# Minibinder variants against a HIT family protein

The target is a histidine triad (HIT) family protein from Actinomycetes. Its binding site consists mostly of loops, with a short helical stretch and some strand residues.

Target sequence: MTPEPPADCPFCQILAGRAPAHIITEWSDAIAIVPLRPCSPTHRLVIPRVHVKDVREDLDVTTATVRRAIELALDTGADFQLIANTGPDAEQTVDHAHLHVIGREAGDGLNLWPQRNKQPTTEGSAASWRRQQKAAR

Starting binder, a helical design of 89 residues: SKEDQEIAEETVEVFDEAAEKFEKKLRKAKKAGASKSEASQKAWEVFIQEMKNKQITDDVLENLKNIAEKLKNVPAGKKLKLYLAIIMQ

Structure prediction before any mutation:
Amino acid sequence: MTPEPPADCPFCQILAGRAPAHIITEWSDAIAIVPLRPCSPTHRLVIPRVHVKDVREDLDVTTATVRRAIELALDTGADFQLIANTGPDAEQTVDHAHLHVIGREAGDGLNLWPQRNKQPTTEGSAASWRRQQKAAR
Amino acid sequence: SKEDQEIAEETVEVFDEAAEKFEKKLRKAKKAGASKSEASQKAWEVFIQEMKNKQITDDVLENLKNIAEKLKNVPAGKKLKLYLAIIMQ
Repeated sequence: MTPEPPADCPFCQILAGRAPAHIITEWSDAIAIVPLRPCSPTHRLVIPRVHVKDVREDLDVTTATVRRAIELALDTGADFQLIANTGPDAEQTVDHAHLHVIGREAGDGLNLWPQRNKQPTTEGSAASWRRQQKAAR
Repeated sequence: SKEDQEIAEETVEVFDEAAEKFEKKLRKAKKAGASKSEASQKAWEVFIQEMKNKQITDDVLENLKNIAEKLKNVPAGKKLKLYLAIIMQ
């Protein structure tokens, strides 16, 4: 008897057909969906069917998922970024491994690396300043 | 609060109804010969339009996110958080 899919995992609910999603591609081991609020017209999520918390949990699952993400990106012919937000400090909000595939082109206005070469961890100065001002109220 | 819990429960009902319309459209589009991708896109458009019809704007979604966090240990809040995670990806 196999365990039930985690009820509190949105990607597992989508995979089980119990939640709505814009699924654009299905593979035996993964799916690709269009997020509701894509950062660009090409922004996709590639999600393994096996529930693993993040890309660290099962490297075979991660490797297969990366292969599918690259296959998806290659169909576009565009340059792209492949991003795995891993852990809450890296802005992971859903505890089911997934890869962002984001096609890029010159002048697209996306700023996915706003503070390169910063050490140690640094927020944007304006965002930090705004939080400090709200806290002082 | 009791008001937050009522909002969560009512919003979950709205999302449940929108999800039912999604499923209906998905099955209808597949039966009419649409590819799985085309059917999914058409069904998703129905889901989004239902949220728009119920005035679930981006501002409302952000407020609901706060409510879901306050109610993270209550069934209505957990279900609301699940829907929001699906929607706000």

All structures and binding outcomes here are computed predictions, not measurements. Each variant edits the current lead, meaning the best binder so far, and is compared with it.

## 1. F22G+K36R

Q: Binder F22, in helix 1, rests on target P20 and A21, while K36, in helix 2, grazes target I23 and E26. What is the predicted effect of F22G+K36R on binding?

A: Decline. No reliable bound arrangement emerges. Glycine removes the aromatic ring and may loosen the helix, though K36R could also contribute.

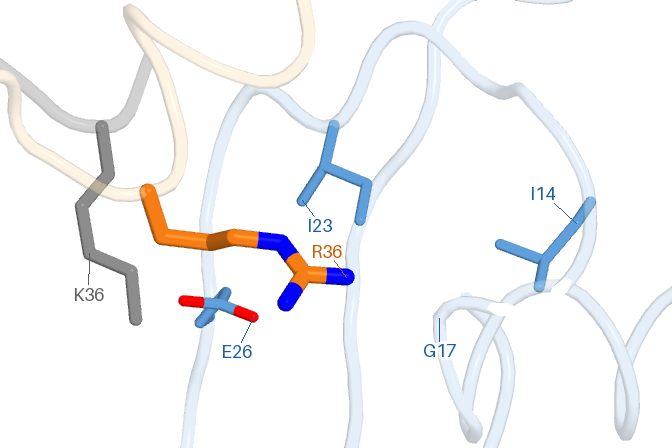
K36R near target I14, G17, I23 and E26, with the old side chain gray, the new one orange and target residues blue. In every panel, a dashed line is a polar contact in that particular model; a bond that most other predictions lack is treated as absent in the text.

## 2. L82K

Q: Binder L82, in helix 4, lies against target D8, P10 and Q13. True or false: L82K is expected to favor binding.

A: False; it is expected to disfavor binding. The binder's placement becomes uncertain. Despite the acidic target D8 nearby, a charged side chain probably suits the ring of target P10 poorly.

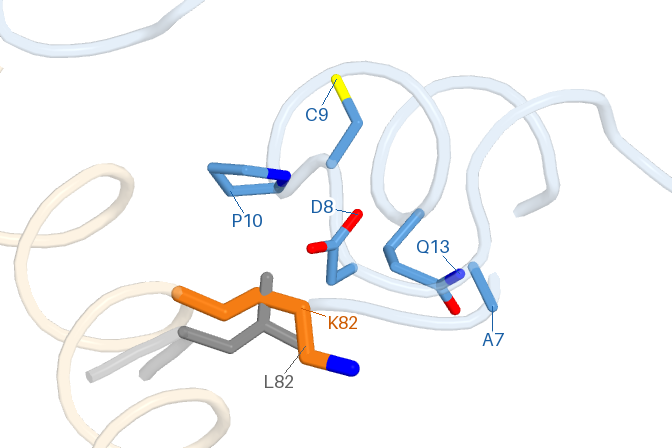
L82K beside target A7, D8, C9, P10 and Q13.

## 3. F22L+I87M

Q: Binder F22 covers target P20 and A21, and I87, in helix 4, meets target L36. Does F22L+I87M improve predicted binding?

A: No, it is predicted to bind worse. The modelled complex is too uncertain to read. Both variants lacking F22 decline, hinting that its ring matters, but neither isolates that position.

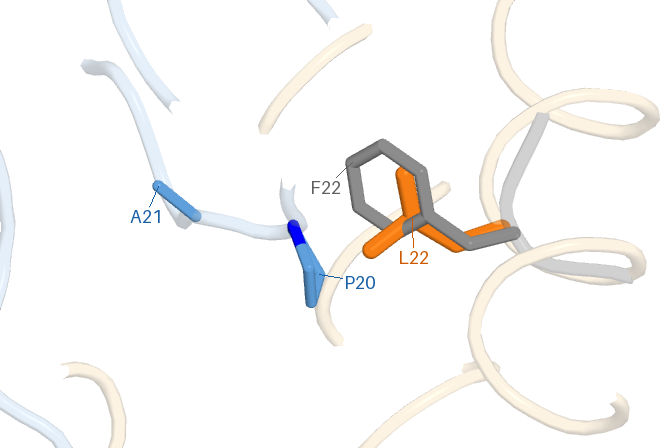
F22L beside target P20 and A21.

## 4. E23A+F47D

Q: Binder E23, in helix 1, brushes target G17, and F47, in helix 2, sits against target P20. If the binder carried E23A+F47D, would modelled binding get stronger?

A: No, it would be expected to weaken. No dependable placement is found. Burying aspartate against a nonpolar proline is a plausible cost, although the effect of E23A cannot be separated.

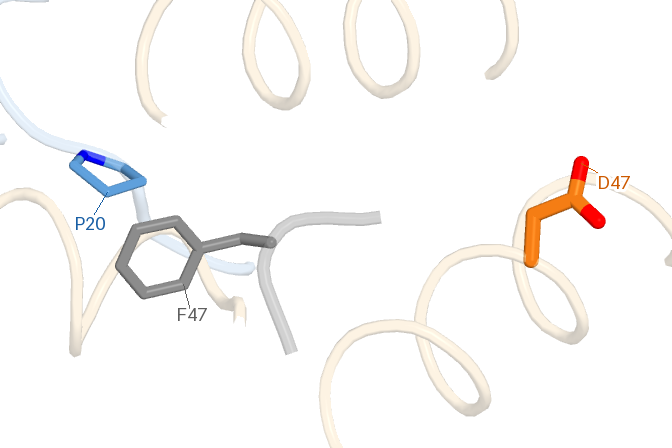
F47D near target P20, with the variant overlaid on the earlier design's pose.

## 5. S37V+F47I

Q: In helix 2, binder S37 contacts target I24, and F47 contacts target P20. True or false: S37V+F47I strengthens predicted binding.

A: False; predicted binding gets weaker, and the starting design remains the current lead. The bound geometry is unresolved. Both new residues are beta-branched, which helices tend to disfavor, and isoleucine may cover proline less well than a flat ring does.

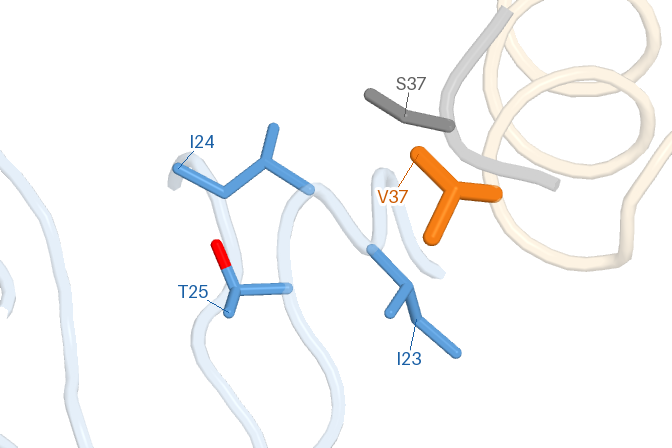
S37V beside target I23, I24 and T25.

## 6. E23F

Q: Binder E23 only just reaches target G17. Is E23F predicted to make this a weaker binder?

A: No, it is predicted to make a stronger one, and this variant becomes the current lead. F23 spreads across target G17, R18, A19 and P20. The broad ring probably buries loop surface that glutamate, which prefers water, leaves exposed.

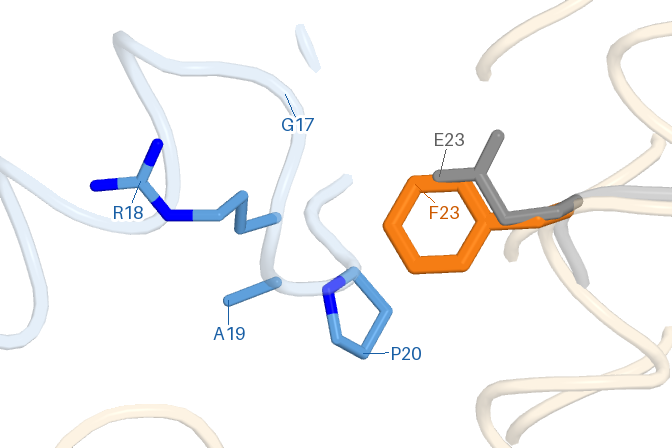
E23F beside target G17, R18, A19 and P20.

## 7. A85G+I87V

Q: In helix 4, binder A85 leans on target P10, and I87 on target L36. What verdict describes the computed binding consequence of A85G+I87V?

A: Improvement. Both edits join E23F in the current lead. G85 only skims target P10, F11 and V94, while V87 still meets target L36. Binder L82 gains target C9, and binder I86 loses target I14. Smaller side chains may let the helix settle differently, but neither edit can be credited alone.

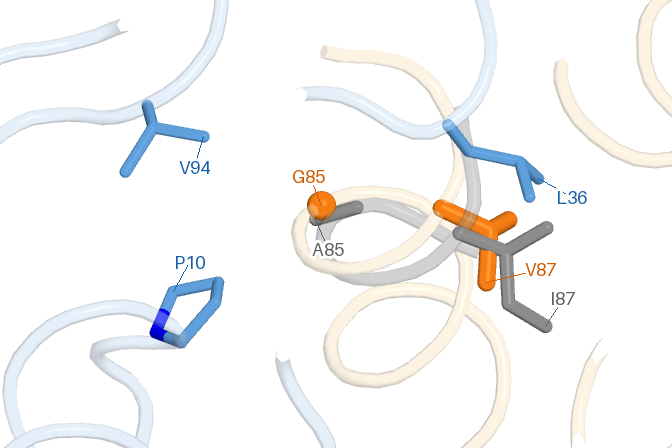
A85G+I87V beside target P10, L36 and V94.

## 8. M88Q

Q: Binder M88, in helix 4, makes glancing contact with target R37. True or false: relative to the current lead, M88Q would favor predicted binding.

A: False; predicted binding is about the same, so the edit is not kept. Q88 has no lasting target contact, suggesting that this position contributes little.

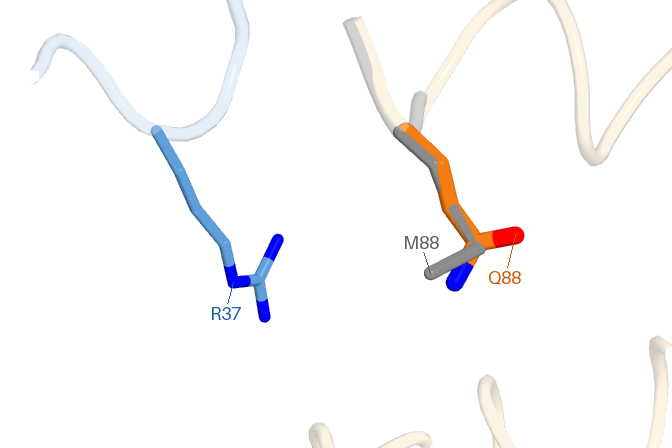
M88Q near target R37.

## 9. S40T+L82V

Q: Binder S40, in helix 2, hydrogen-bonds to the backbone of target A21 and I23, and L82 touches target D8, C9, P10 and Q13. Does S40T+L82V make modelled binding better?

A: No, modelled binding stays about level, and the current lead stands. T40 bonds only to target I23, and V82 retains target D8 and P10. Binder S37 and I86 gain packing against target I24 and P20, respectively, which may offset the losses.

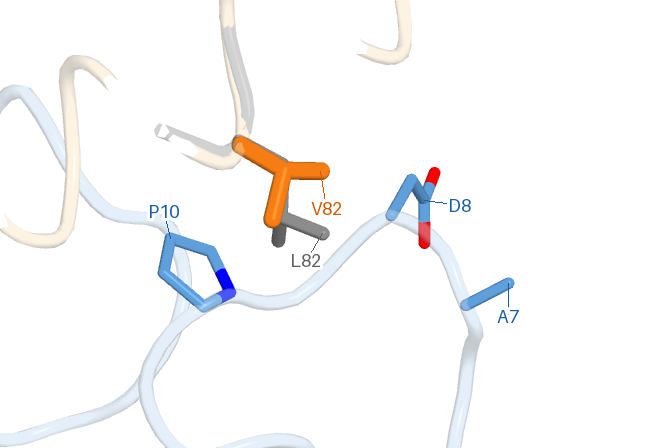
L82V near target A7, D8 and P10, with the old binder overlaid on the new pose.

## 10. S40K+I48H

Q: Binder S40 bonds to the target backbone at A21 and I23, and I48, also in helix 2, rests on target L36. With S40K+I48H, would predicted binding get stronger?

A: No, it is predicted to weaken greatly. K40 trades the backbone bonds for a salt bridge to target E26, and H48 still meets target L36. The bridge may be a poor substitute, and polar histidine may suit leucine less well.

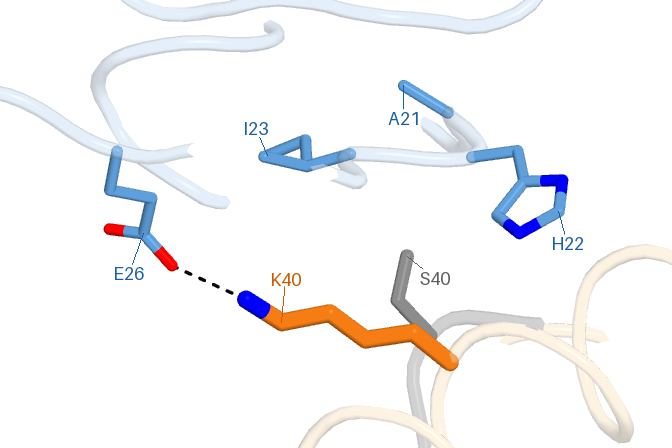
S40K beside target A21, H22, I23 and E26.

## 11. E62R

Q: Binder E62, in helix 3, forms a salt bridge with target R37. True or false: E62R strengthens computed binding.

A: False; computed binding is essentially unchanged, and E62 stays. R62 finds no stable target partner, while binder I86 gains contact with target P20. The bridge seems dispensable, perhaps because water competes for its charges.

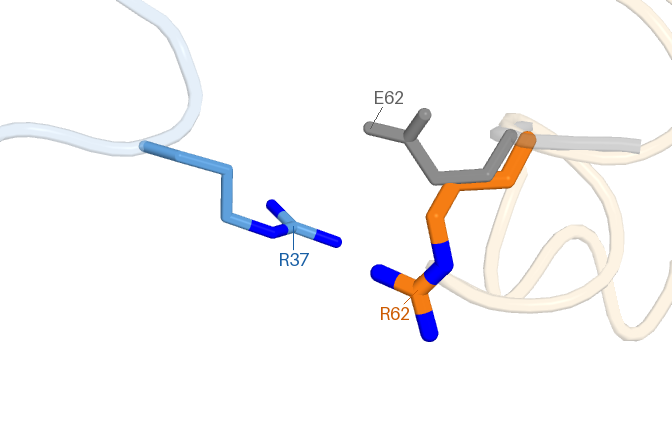
E62R near target R37.

## 12. W44F

Q: Binder W44, in helix 2, nestles against target P20, A21, H22 and L36. Is W44F expected to make this a weaker binder?

A: No, expected binding hardly changes, and the current lead is retained. F44 touches the same residues, though binder S40 loses its bond to target A21. The smaller ring apparently does much the same job.

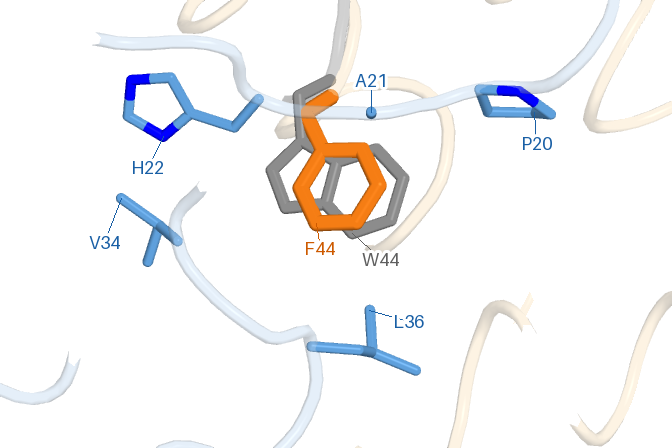
W44F among target P20, A21, H22, V34 and L36.

## 13. V87L

Q: Binder V87 sits against target L36. What effect does V87L have on predicted binding?

A: None. The two rank about equally, so V87 stays. L87 also meets target L36, and binder I86 regains target I14. Either aliphatic side chain seems adequate here.

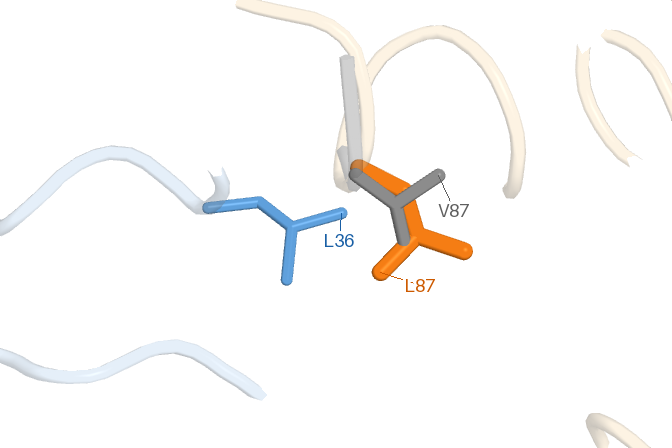
V87L beside target L36.

## 14. F23P+I86V

Q: Binder F23 now covers target G17, R18 and A19, and I86, in helix 4, touches target P10 and A19. True or false: F23P+I86V is predicted to favor binding.

A: False; it is predicted to disfavor binding strongly. No trustworthy complex results. Proline removes the helpful aromatic ring and probably distorts helix 1, and the shorter V86 may add to the loss.

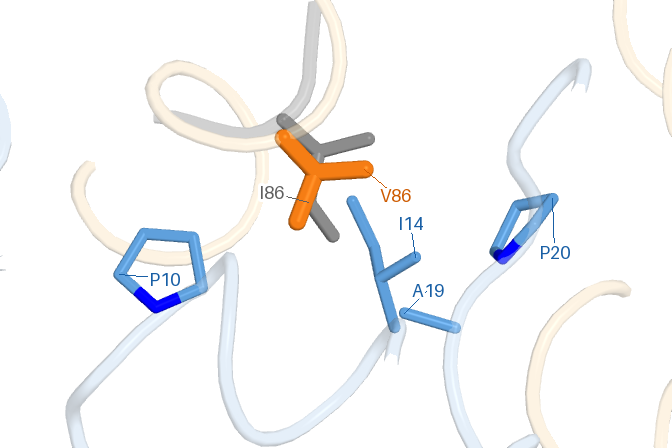
I86V among target P10, I14, A19 and P20.

## 15. D58S+L82P

Q: Binder D58, in helix 3, forms a salt bridge with target R37, and L82 lies on target D8, C9, P10 and Q13. Does D58S+L82P improve modelled binding?

A: No, modelled binding is far worse. S58 scarcely reaches target R37, P82 keeps only target D8 and P10, and binder I86 loses target A19. Valine at position 82 keeps the same partners in variant 9 with no net penalty, so strain from proline in helix 4, the lost bridge, or both are likelier causes.

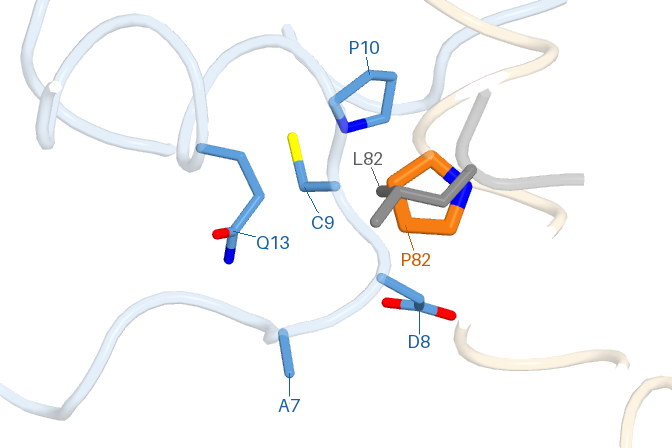
L82P beside target A7, D8, C9, P10 and Q13.

## 16. S37R

Q: In the current lead, binder S37 lightly touches target I23 and I24. If the binder carried S37R, would predicted binding get stronger?

A: No, predicted binding would stay about the same, and the edit is dropped. R37 lies against target I24, but the cost of ordering a long, flexible side chain may cancel that gain.

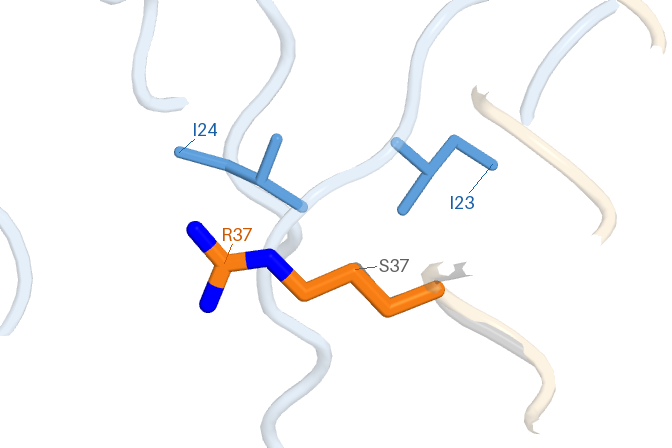
S37R beside target I23 and I24.

## 17. W44Q

Q: Binder W44 contacts target P20, A21, H22 and L36. True or false: W44Q strengthens predicted binding.

A: True, predicted binding improves, and this variant becomes the current lead. Q44 keeps only target A21 and H22. Binder S40 loses its bond to target A21 but gains packing against target H22, while binder F47 reaches target L36 and binder L61 reaches target R37. Since phenylalanine brings no gain, replacing a rigid ring with a slimmer, flexible side chain may let neighboring residues approach the target.

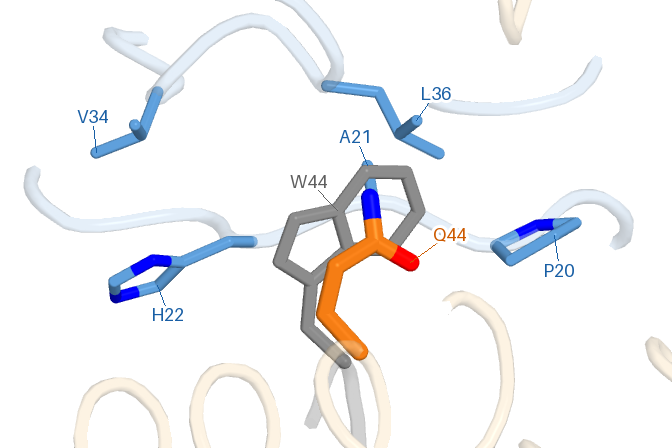
W44Q among target P20, A21, H22, V34 and L36.

## What the predictions favor

The best design carries E23F+W44Q+A85G+I87V and is predicted to bind far better than the start.

Final sequence: SKEDQEIAEETVEVFDEAAEKFFKKLRKAKKAGASKSEASQKAQEVFIQEMKNKQITDDVLENLKNIAEKLKNVPAGKKLKLYLGIVMQ

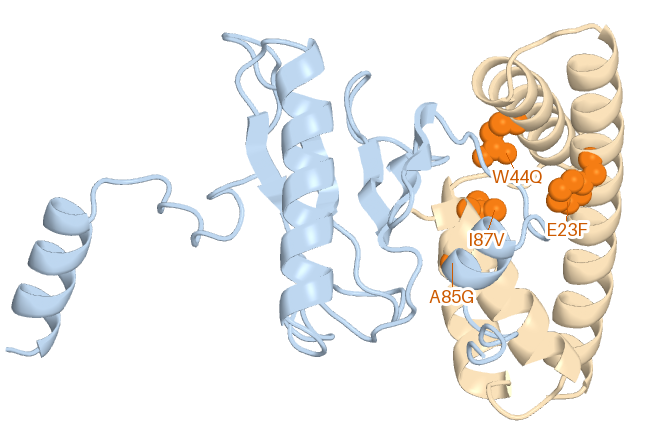
The final complex, with the target pale blue, the binder pale orange and side chains that differ from the start as orange spheres.

The predictions favor aromatic rings along the target loop from G17 to A21. The evidence is clearest for binder F23, while support for F22 and F47 comes from paired edits. In helix 2, they favor a small hydroxyl residue at position 40 to bond with the target backbone, and glutamine over tryptophan or phenylalanine at 44.

Nonpolar binder residues carry much of the rest: L82 and I86 around target P10, and I48 and V87 against target L36. Glycine at 85 is favored together with valine or leucine at 87. Among the modelled polar contacts, binder K36 pairs with target E26, D58 with target R37, and Q89 with target T93.

The edits tried alone at binder positions 37, 62 and 88 make little difference. The predictions argue against lysine at 82 and, from paired edits, against proline in the contact helices, losing the rings at 22 or 47, and combining lysine at 40 with histidine at 48.